A tryptophan in a cysteine-flanked loop is the landmark of this site, which also takes in a nearby phenylalanine and the face of a helix. The target is a RanBP2-type domain-containing protein from Gammaproteobacteria, and the binder is an 87-residue helical miniprotein. All structures and outcomes here are computed, so binding is predicted and never measured.

Target sequence: MRLVYQHENRGLVYSVRNILAMNDIDCHVKNDHSNTMGAELGLGNIQLELWVLDDSEYTRAREIIDEHLQEPENAEDWTCSNCGEINAAQFGLCWNCQTEVNE

Starting binder: SKKKLDKIASKMFKIFMKNGLSEELEEEFKELIAEKFGASDDDFEEAVEEAFDDLQEMEENGNLNKKTLLIFFRLFLIYFRAKLKKQ

In silico complex, binder last:
């Protein structure tokens, strides 16, 4: 098995697992415990881990993940010029008024 | 395209901010997804219910924020697109 994705948010990890399963890549989720233990103790966020069962599928799984998550390397939040709301760099449209980041 | 999916994800986010976790949220998600993907209600109803369960867990665990929700909705829509291609 090889690790292909990890995140503290269970919904995101299982969403990635579902996408890989639709592409016929068998996956296993590790550390699927409630995140409350780490938060209650102040130890930081507990990461759920998504592993591909067949090591030969690693590169294809990473290509699928990278294609759909598209995290920009120098990404900063941006402020909408129309409504003033703050938007994450991954999105080219304002969530509130749908004005494009370049106007 | 990804801009098209992100536009739909923004609509899902606004619906969530308006309704919260409620029956109205689930119904509006089902209507939006049915409109945008044109598939049978049965296939989309099950997957939308799964998304609702995930959102409820995020709220209970304090994992709700704008960035995470928009990414979650983008991935949800990518999942549906992939599911349609396999049919």
């Amino acid at each position: 098995m090889r690790l292909v994705y990890q995140h503290e948010n269970r919904g995101l990890v299982y969403s990635v697992r579902n996408i890989l399963a639709m592409n016929d890549i068998d996956c296993h989720v590790k550390n699927d415990h409630s995140n409350t233990m780490g938060a209650e103790l102040g130890l930081g966020n507990i990461q759920l881990e998504l592993w591909v069962l067949d090591d030969s599928e690693y590169t294809r799984a990473r290509e699928i993940i990278d294609e759909h998550l598209q995290e920009p390397e120098n990404a900063e939040d941006w402020t909408c010029s129309n409504c003033g709301e703050i938007n994450a760099a991954q999105f080219g449209l304002c969530w509130n008024c749908q004005t494009e980041v370049n106007e | 395209s990804k801009k098209k999916l992100d536009k739909i994800a923004s609509k899902m986010f606004k619906i969530f901010m308006k309704n919260g976790l409620s029956e109205e949220l689930e119904e509006e998600f089902k209507e939006l997804i049915a409109e945008k993907f044109g598939a049978s209600d049965d296939d989309f109803e099950e997957a939308v219910e799964e998304a609702f369960d995930d959102l409820q867990e995020m709220e209970e665990n304090g994992n709700l924020n704008k960035k995470t929700l928009l990414i979650f909705f983008r991935l949800f829509l990518i999942y549906f697109r992939a599911k349609l291609k396999k049919q």

The binder's first helix lies against the loop carrying target F91 and W95. Its third helix reaches target R10, and its fourth runs from that loop along the target helix bearing L12, S15, I19 and M22. Each variant is compared with the parent sequence, meaning the best design so far. Residues belong to the binder unless marked as the target's.

D6E+Y79R alters both ends of the interface: D6 in the first helix rests on target F91, and Y79 in the fourth lies against target N18 and M22. The result is a large predicted loss. No reliable complex emerges, so the new side chains cannot be placed. Trading an aromatic ring for a charge beside methionine may be costly, but the lengthened acid could also be responsible.

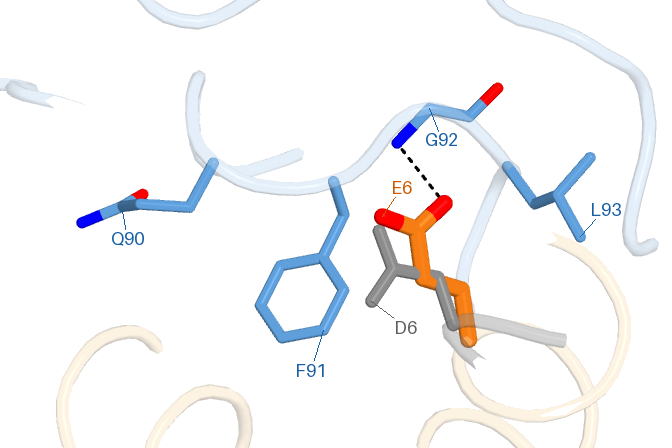
D6E near target F91 and L93, with the old side chain gray, the new one orange and target residues blue. Throughout, dashed lines are the polar contacts of just the one model drawn; some don't hold up in repeat predictions, and the text doesn't count them.

L70E puts an acid in place of a fourth-helix leucine that touches target F91. A predicted loss follows, and the binder's placement becomes uncertain. Leucine can shield an aromatic ring from water, whereas a carboxylate there would probably give up hydration with little in return.

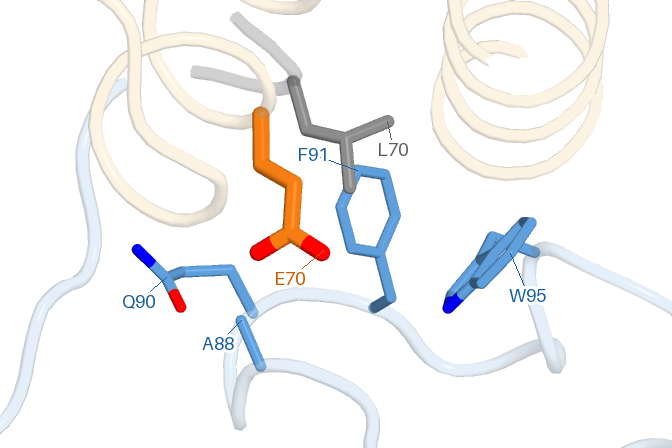
L70E beside target Q90, F91 and W95.

L75V shortens a fourth-helix residue nestled among target S15, I19 and L69. This brings a large predicted loss, with no dependable binding geometry. Valine is still hydrophobic, but it likely falls short of these partners, and its branching next to the backbone suits a helix less well.

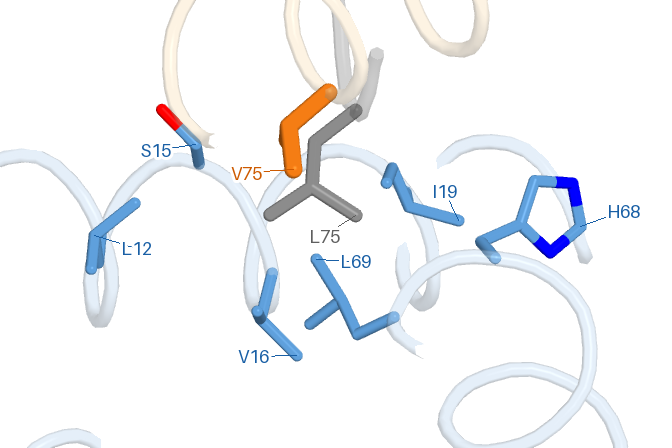
L75V among target S15, I19 and L69.

K11R exchanges basic residues in the first helix, where the lysine only grazes target Q98. Predicted binding is essentially unchanged. Arginine is just as distant, and although K14 picks up contact with target W95, the parent sequence stays.

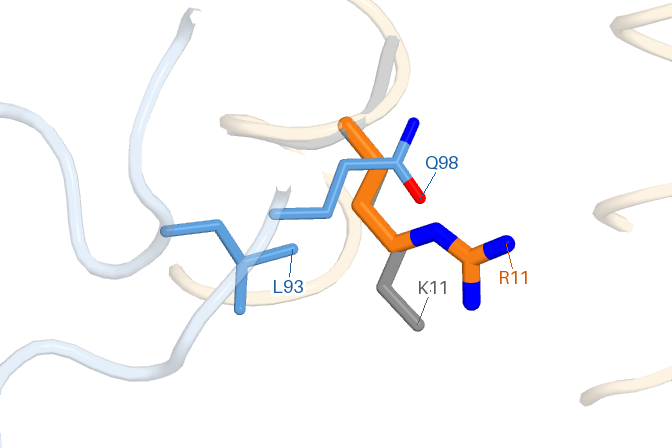
K11R near target L93 and Q98, with the old binder overlaid on the new pose.

D54S+L70N combines removal of a third-helix acid at the fringe of target R10 with replacement of the leucine on target F91. The pair gives a large predicted loss and no trustworthy complex. Together with L70E, this suggests that polar groups fit poorly at position 70, though losing the acid near an arginine may contribute.

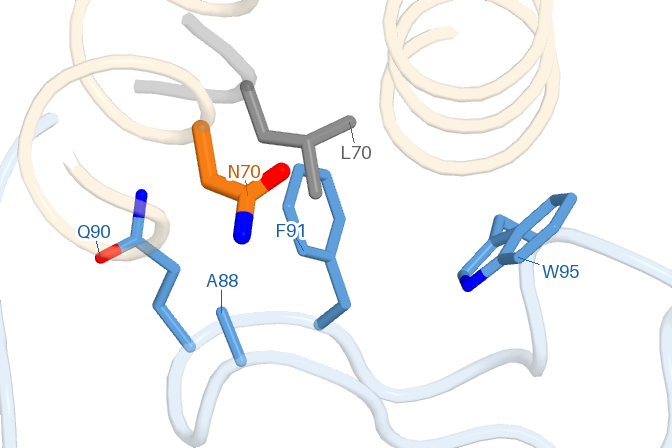
L70N beside target Q90, F91 and W95.

A82S adds a hydroxyl late in the fourth helix, where alanine just brushes target M22. The prediction holds level, and the substitution is not kept. Serine makes fuller contact with the methionine while L75 loses touch with target I19, changes that may offset each other.

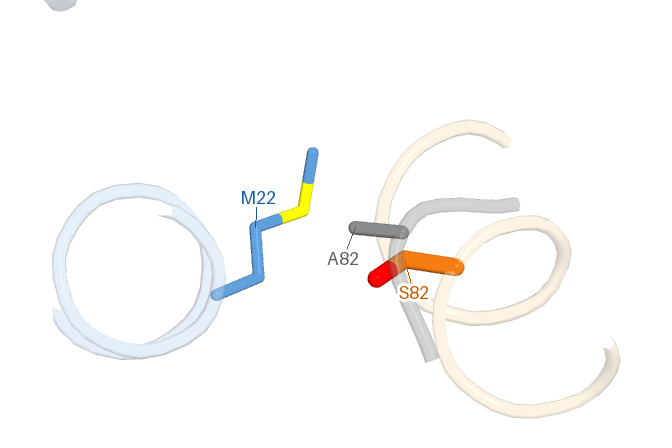
A82S next to target M22.

I71L rearranges the branching of a fourth-helix side chain that sits on target L12. It yields a predicted gain and enters the parent sequence. Leucine keeps that contact and also reaches target L69. Branching farther from the backbone probably fills this hydrophobic space better, and leucine favors helices more than isoleucine does.

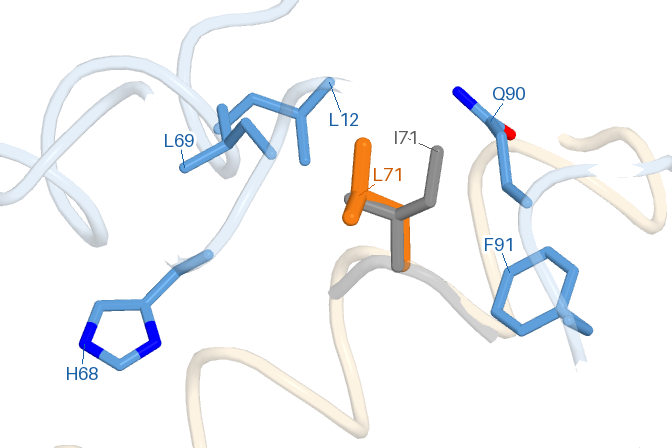
I71L between target L12, L69 and F91.

A82V enlarges the alanine, which in the current parent sequence rests against target M22. Here the outcome is a predicted loss. Valine still touches the methionine, but K86 loses its packing and backbone hydrogen bond there, along with its salt bridge to target D24. Since serine was tolerated, the bulkier branch may be pushing the helix end away.

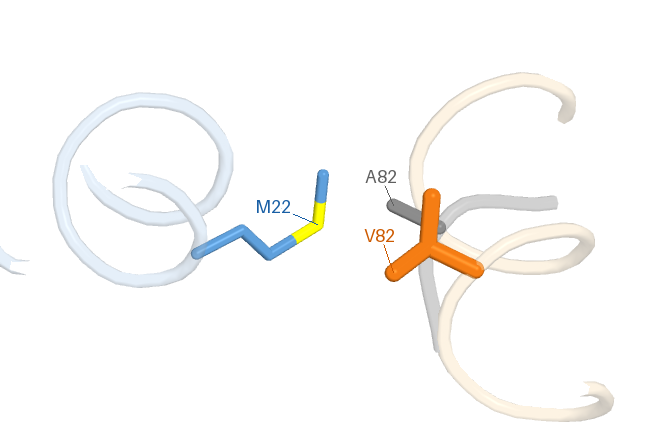
A82V against target M22.

R74S cuts back a fourth-helix arginine that lies on target F91 and hydrogen bonds to the backbones of target H68 and Q90. The variant shows a predicted loss. Serine scarcely reaches the ring and makes neither bond. New links from N63 to target N9 and from K67 to target E71 apparently cannot replace a side chain that spans separate parts of the site.

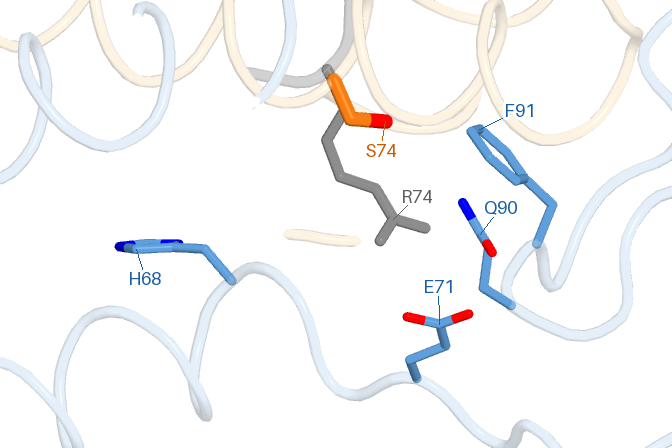
R74S near target H68, Q90 and F91.

K83Y offers an aromatic ring where the fourth helix has only glancing contact with target M22. Neither gain nor loss is predicted, so lysine stays. Tyrosine remains just as peripheral, and shifts elsewhere, including L71 moving from target L12 to F91, bring no net benefit.

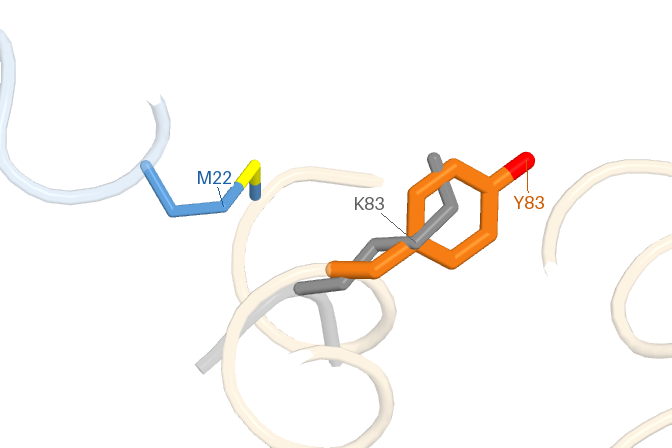
K83Y near target M22.

S10I replaces a small polar residue in the first helix that touches target W95. A predicted gain results, and isoleucine is carried forward. It contacts both target W95 and Q98, while L71 shifts from target L12 to F91. The likely benefit is that a larger hydrocarbon side chain covers the tryptophan's broad ring better than serine can.

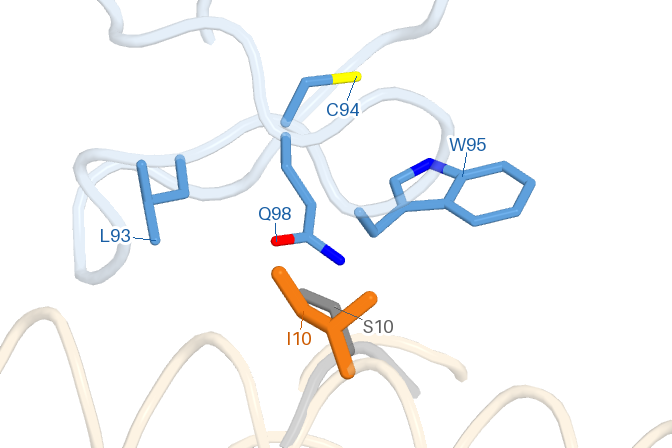
S10I beside target L93, W95 and Q98.

K66R+T68E changes the start of the fourth helix. K66 lies on target W95 and hydrogen bonds to the backbone of target I86, while T68 touches target N9 and L12. Together they produce a predicted gain, and both join the parent sequence. R66 stays on the tryptophan without the backbone bond. E68 contacts target H7 and L12 and hydrogen bonds to target N9, despite the like charge of target E8 nearby. Either that bond or arginine's flat head against the ring could help, and the credit cannot be divided.

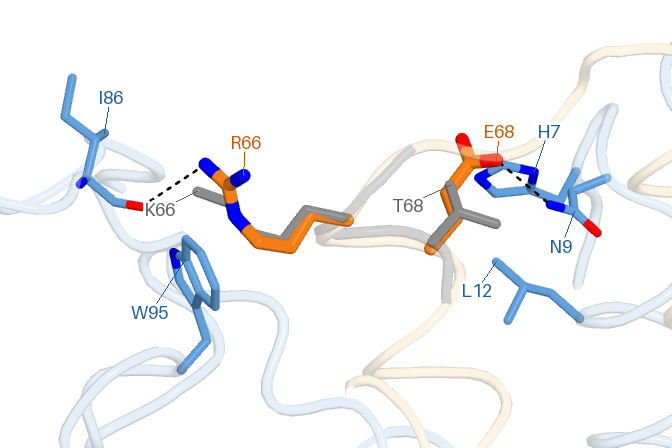
K66R+T68E with target H7, N9, L12, I86 and W95.

F72K swaps out the fourth-helix ring that covers target G11. The substitution leads to a predicted loss. Lysine hydrogen bonds to target S15 but leaves the glycine, and the third helix loses salt bridges from E50 to target R17 and from D54 to target R10. Glycine leaves a flat patch on a helix, which a ring probably covers better than a flexible, charged chain.

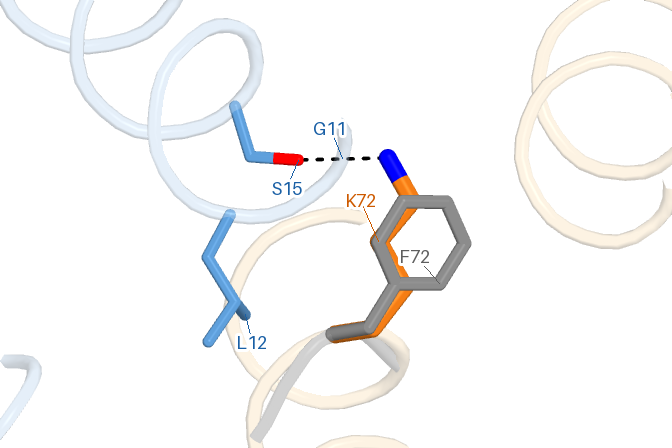
F72K near target G11, L12 and S15.

E68R reverses the charge of the residue that touches target H7 and L12, bonds to target N9 and sits near target E8. The predicted loss is large. Arginine forms a salt bridge with target E8 but abandons the glutamate's other partners, and contacts shift along the first and third helices. Fitting the local surface seems to matter more than pairing with the nearest charge.

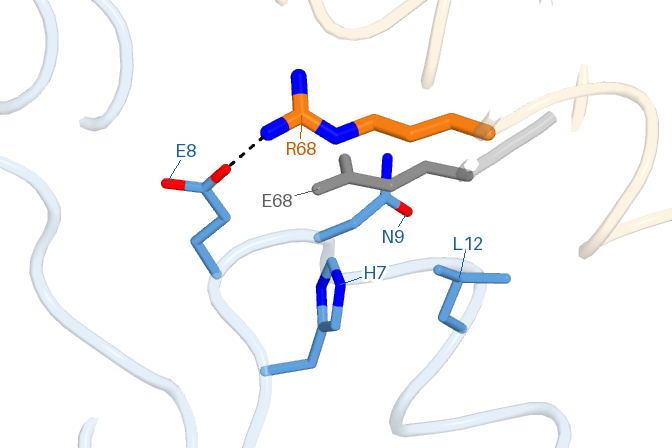
E68R among target H7, E8, N9 and L12.

R66G+E68K removes the side chain on target W95 and puts lysine in place of the glutamate bonded to target N9. This variant suffers a large predicted loss. Glycine makes no lasting contact, while lysine keeps target H7 and pairs with target E8 but loses the hydrogen bond. That echoes E68R, although uncovering the tryptophan and placing glycine in a helix may also hurt.

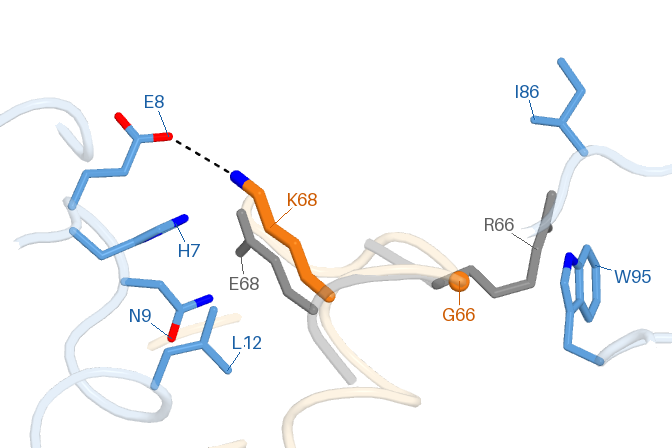
R66G+E68K with target H7, E8, N9 and W95.

F13Y+N63Q adds a hydroxyl to the first-helix ring on target W95 and lengthens a loop residue that skims target E8 and N9. The predicted effect is negligible, and neither is retained. Tyrosine preserves the ring contact, and glutamine touches target N9 and bonds to the backbone of target E8. Lost contacts at E50 and D54 may cancel any benefit.

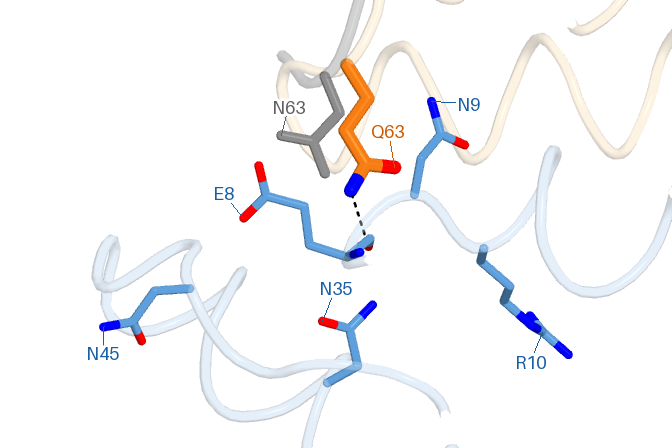
N63Q near target E8, N9 and R10.

F72W+Y79A enlarges the ring over target G11 and removes the one against target N18 and M22. The combination registers a predicted loss. Tryptophan still covers the glycine and bonds to target S15, but alanine hardly reaches target I19 and M22, and the E50 and D54 salt bridges disappear. The missing tyrosine, the larger ring or both could be the cause.

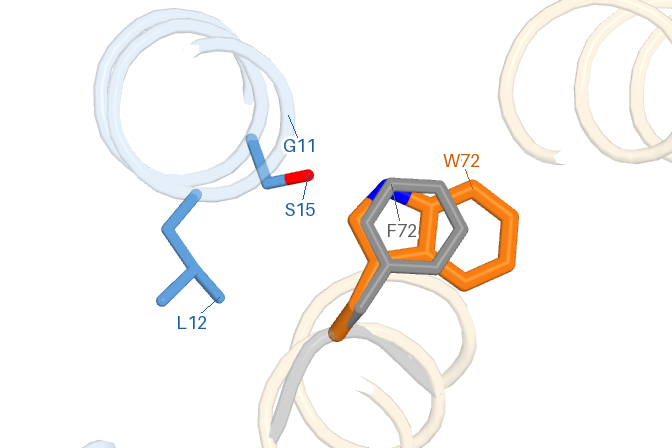
F72W over target G11, L12 and S15.

K7I makes a first-helix position hydrophobic where lysine touches target L93 and Q98. Predicted binding barely moves, so the parent sequence stands. Isoleucine keeps only target L93, suggesting that lysine's hydrocarbon stem already serves that contact adequately.

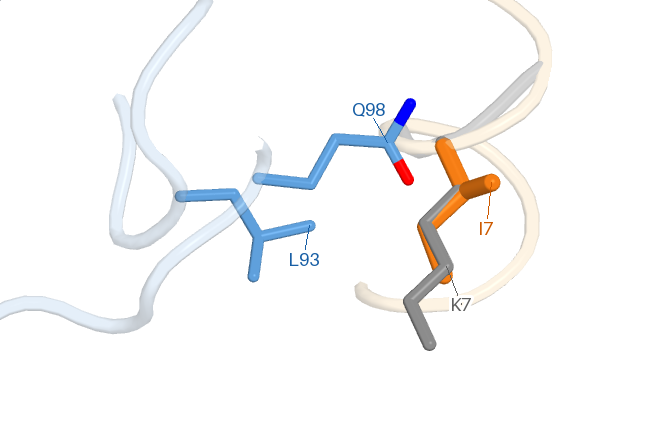
K7I beside target L93 and Q98.

K7R+L25A changes the same lysine on target L93 and Q98, and trims a second-helix leucine with no stable target contact. The prediction comes out about even, and neither is adopted. Arginine keeps target L93, hydrogen bonds to target Q98 and forms a salt bridge with target E100, while alanine stays clear of the interface. The E50 and D54 salt bridges vanish, possibly offsetting the additions.

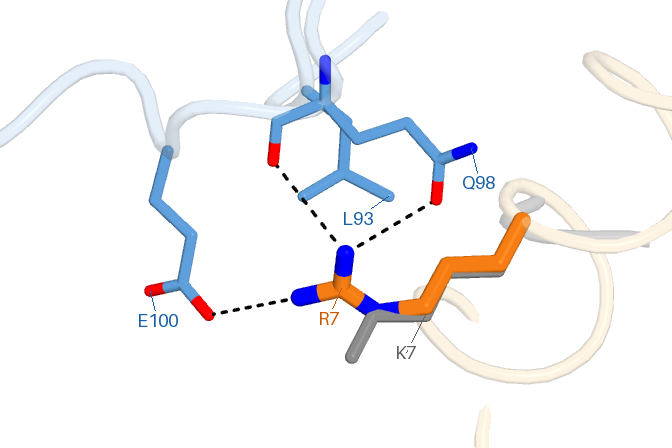
K7R with target L93, Q98 and E100.

The best design overall carries S10I+K66R+T68E+I71L. It shows a large predicted gain over the starting binder, with a confidently modelled interface.

Final binder: SKKKLDKIAIKMFKIFMKNGLSEELEEEFKELIAEKFGASDDDFEEAVEEAFDDLQEMEENGNLNRKELLLFFRLFLIYFRAKLKKQ

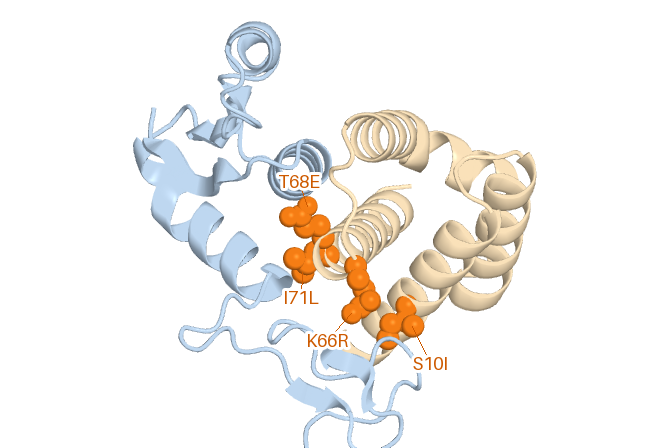
The final complex, with the target pale blue, the binder pale orange and the substituted side chains as orange spheres.

For this target, the predictions favor hydrophobic cover on its aromatic loop: leucines at binder positions 70 and 71 against target F91, and isoleucine at 10, alongside an aromatic residue at 13, against target W95. Along the target helix they favor a full-length leucine at 75, phenylalanine at 72 over target G11, and a small residue at 82 that leaves K86 within reach of target M22 and D24. Keeping Y79 is prudent, though it was never changed alone.

Among polar residues, they favor R74 bridging the backbones of target H68 and Q90, and the pairing of R66 with E68, which bonds to target N9. The best design also has third-helix acids facing target R10 and R17, while positions 7, 11 and 83 appear tolerant. The predictions argue against polar groups at 70, valine at 75 or 82, lysine at 72 and positive charge at 68, where a new salt bridge does not make up for the contacts it displaces.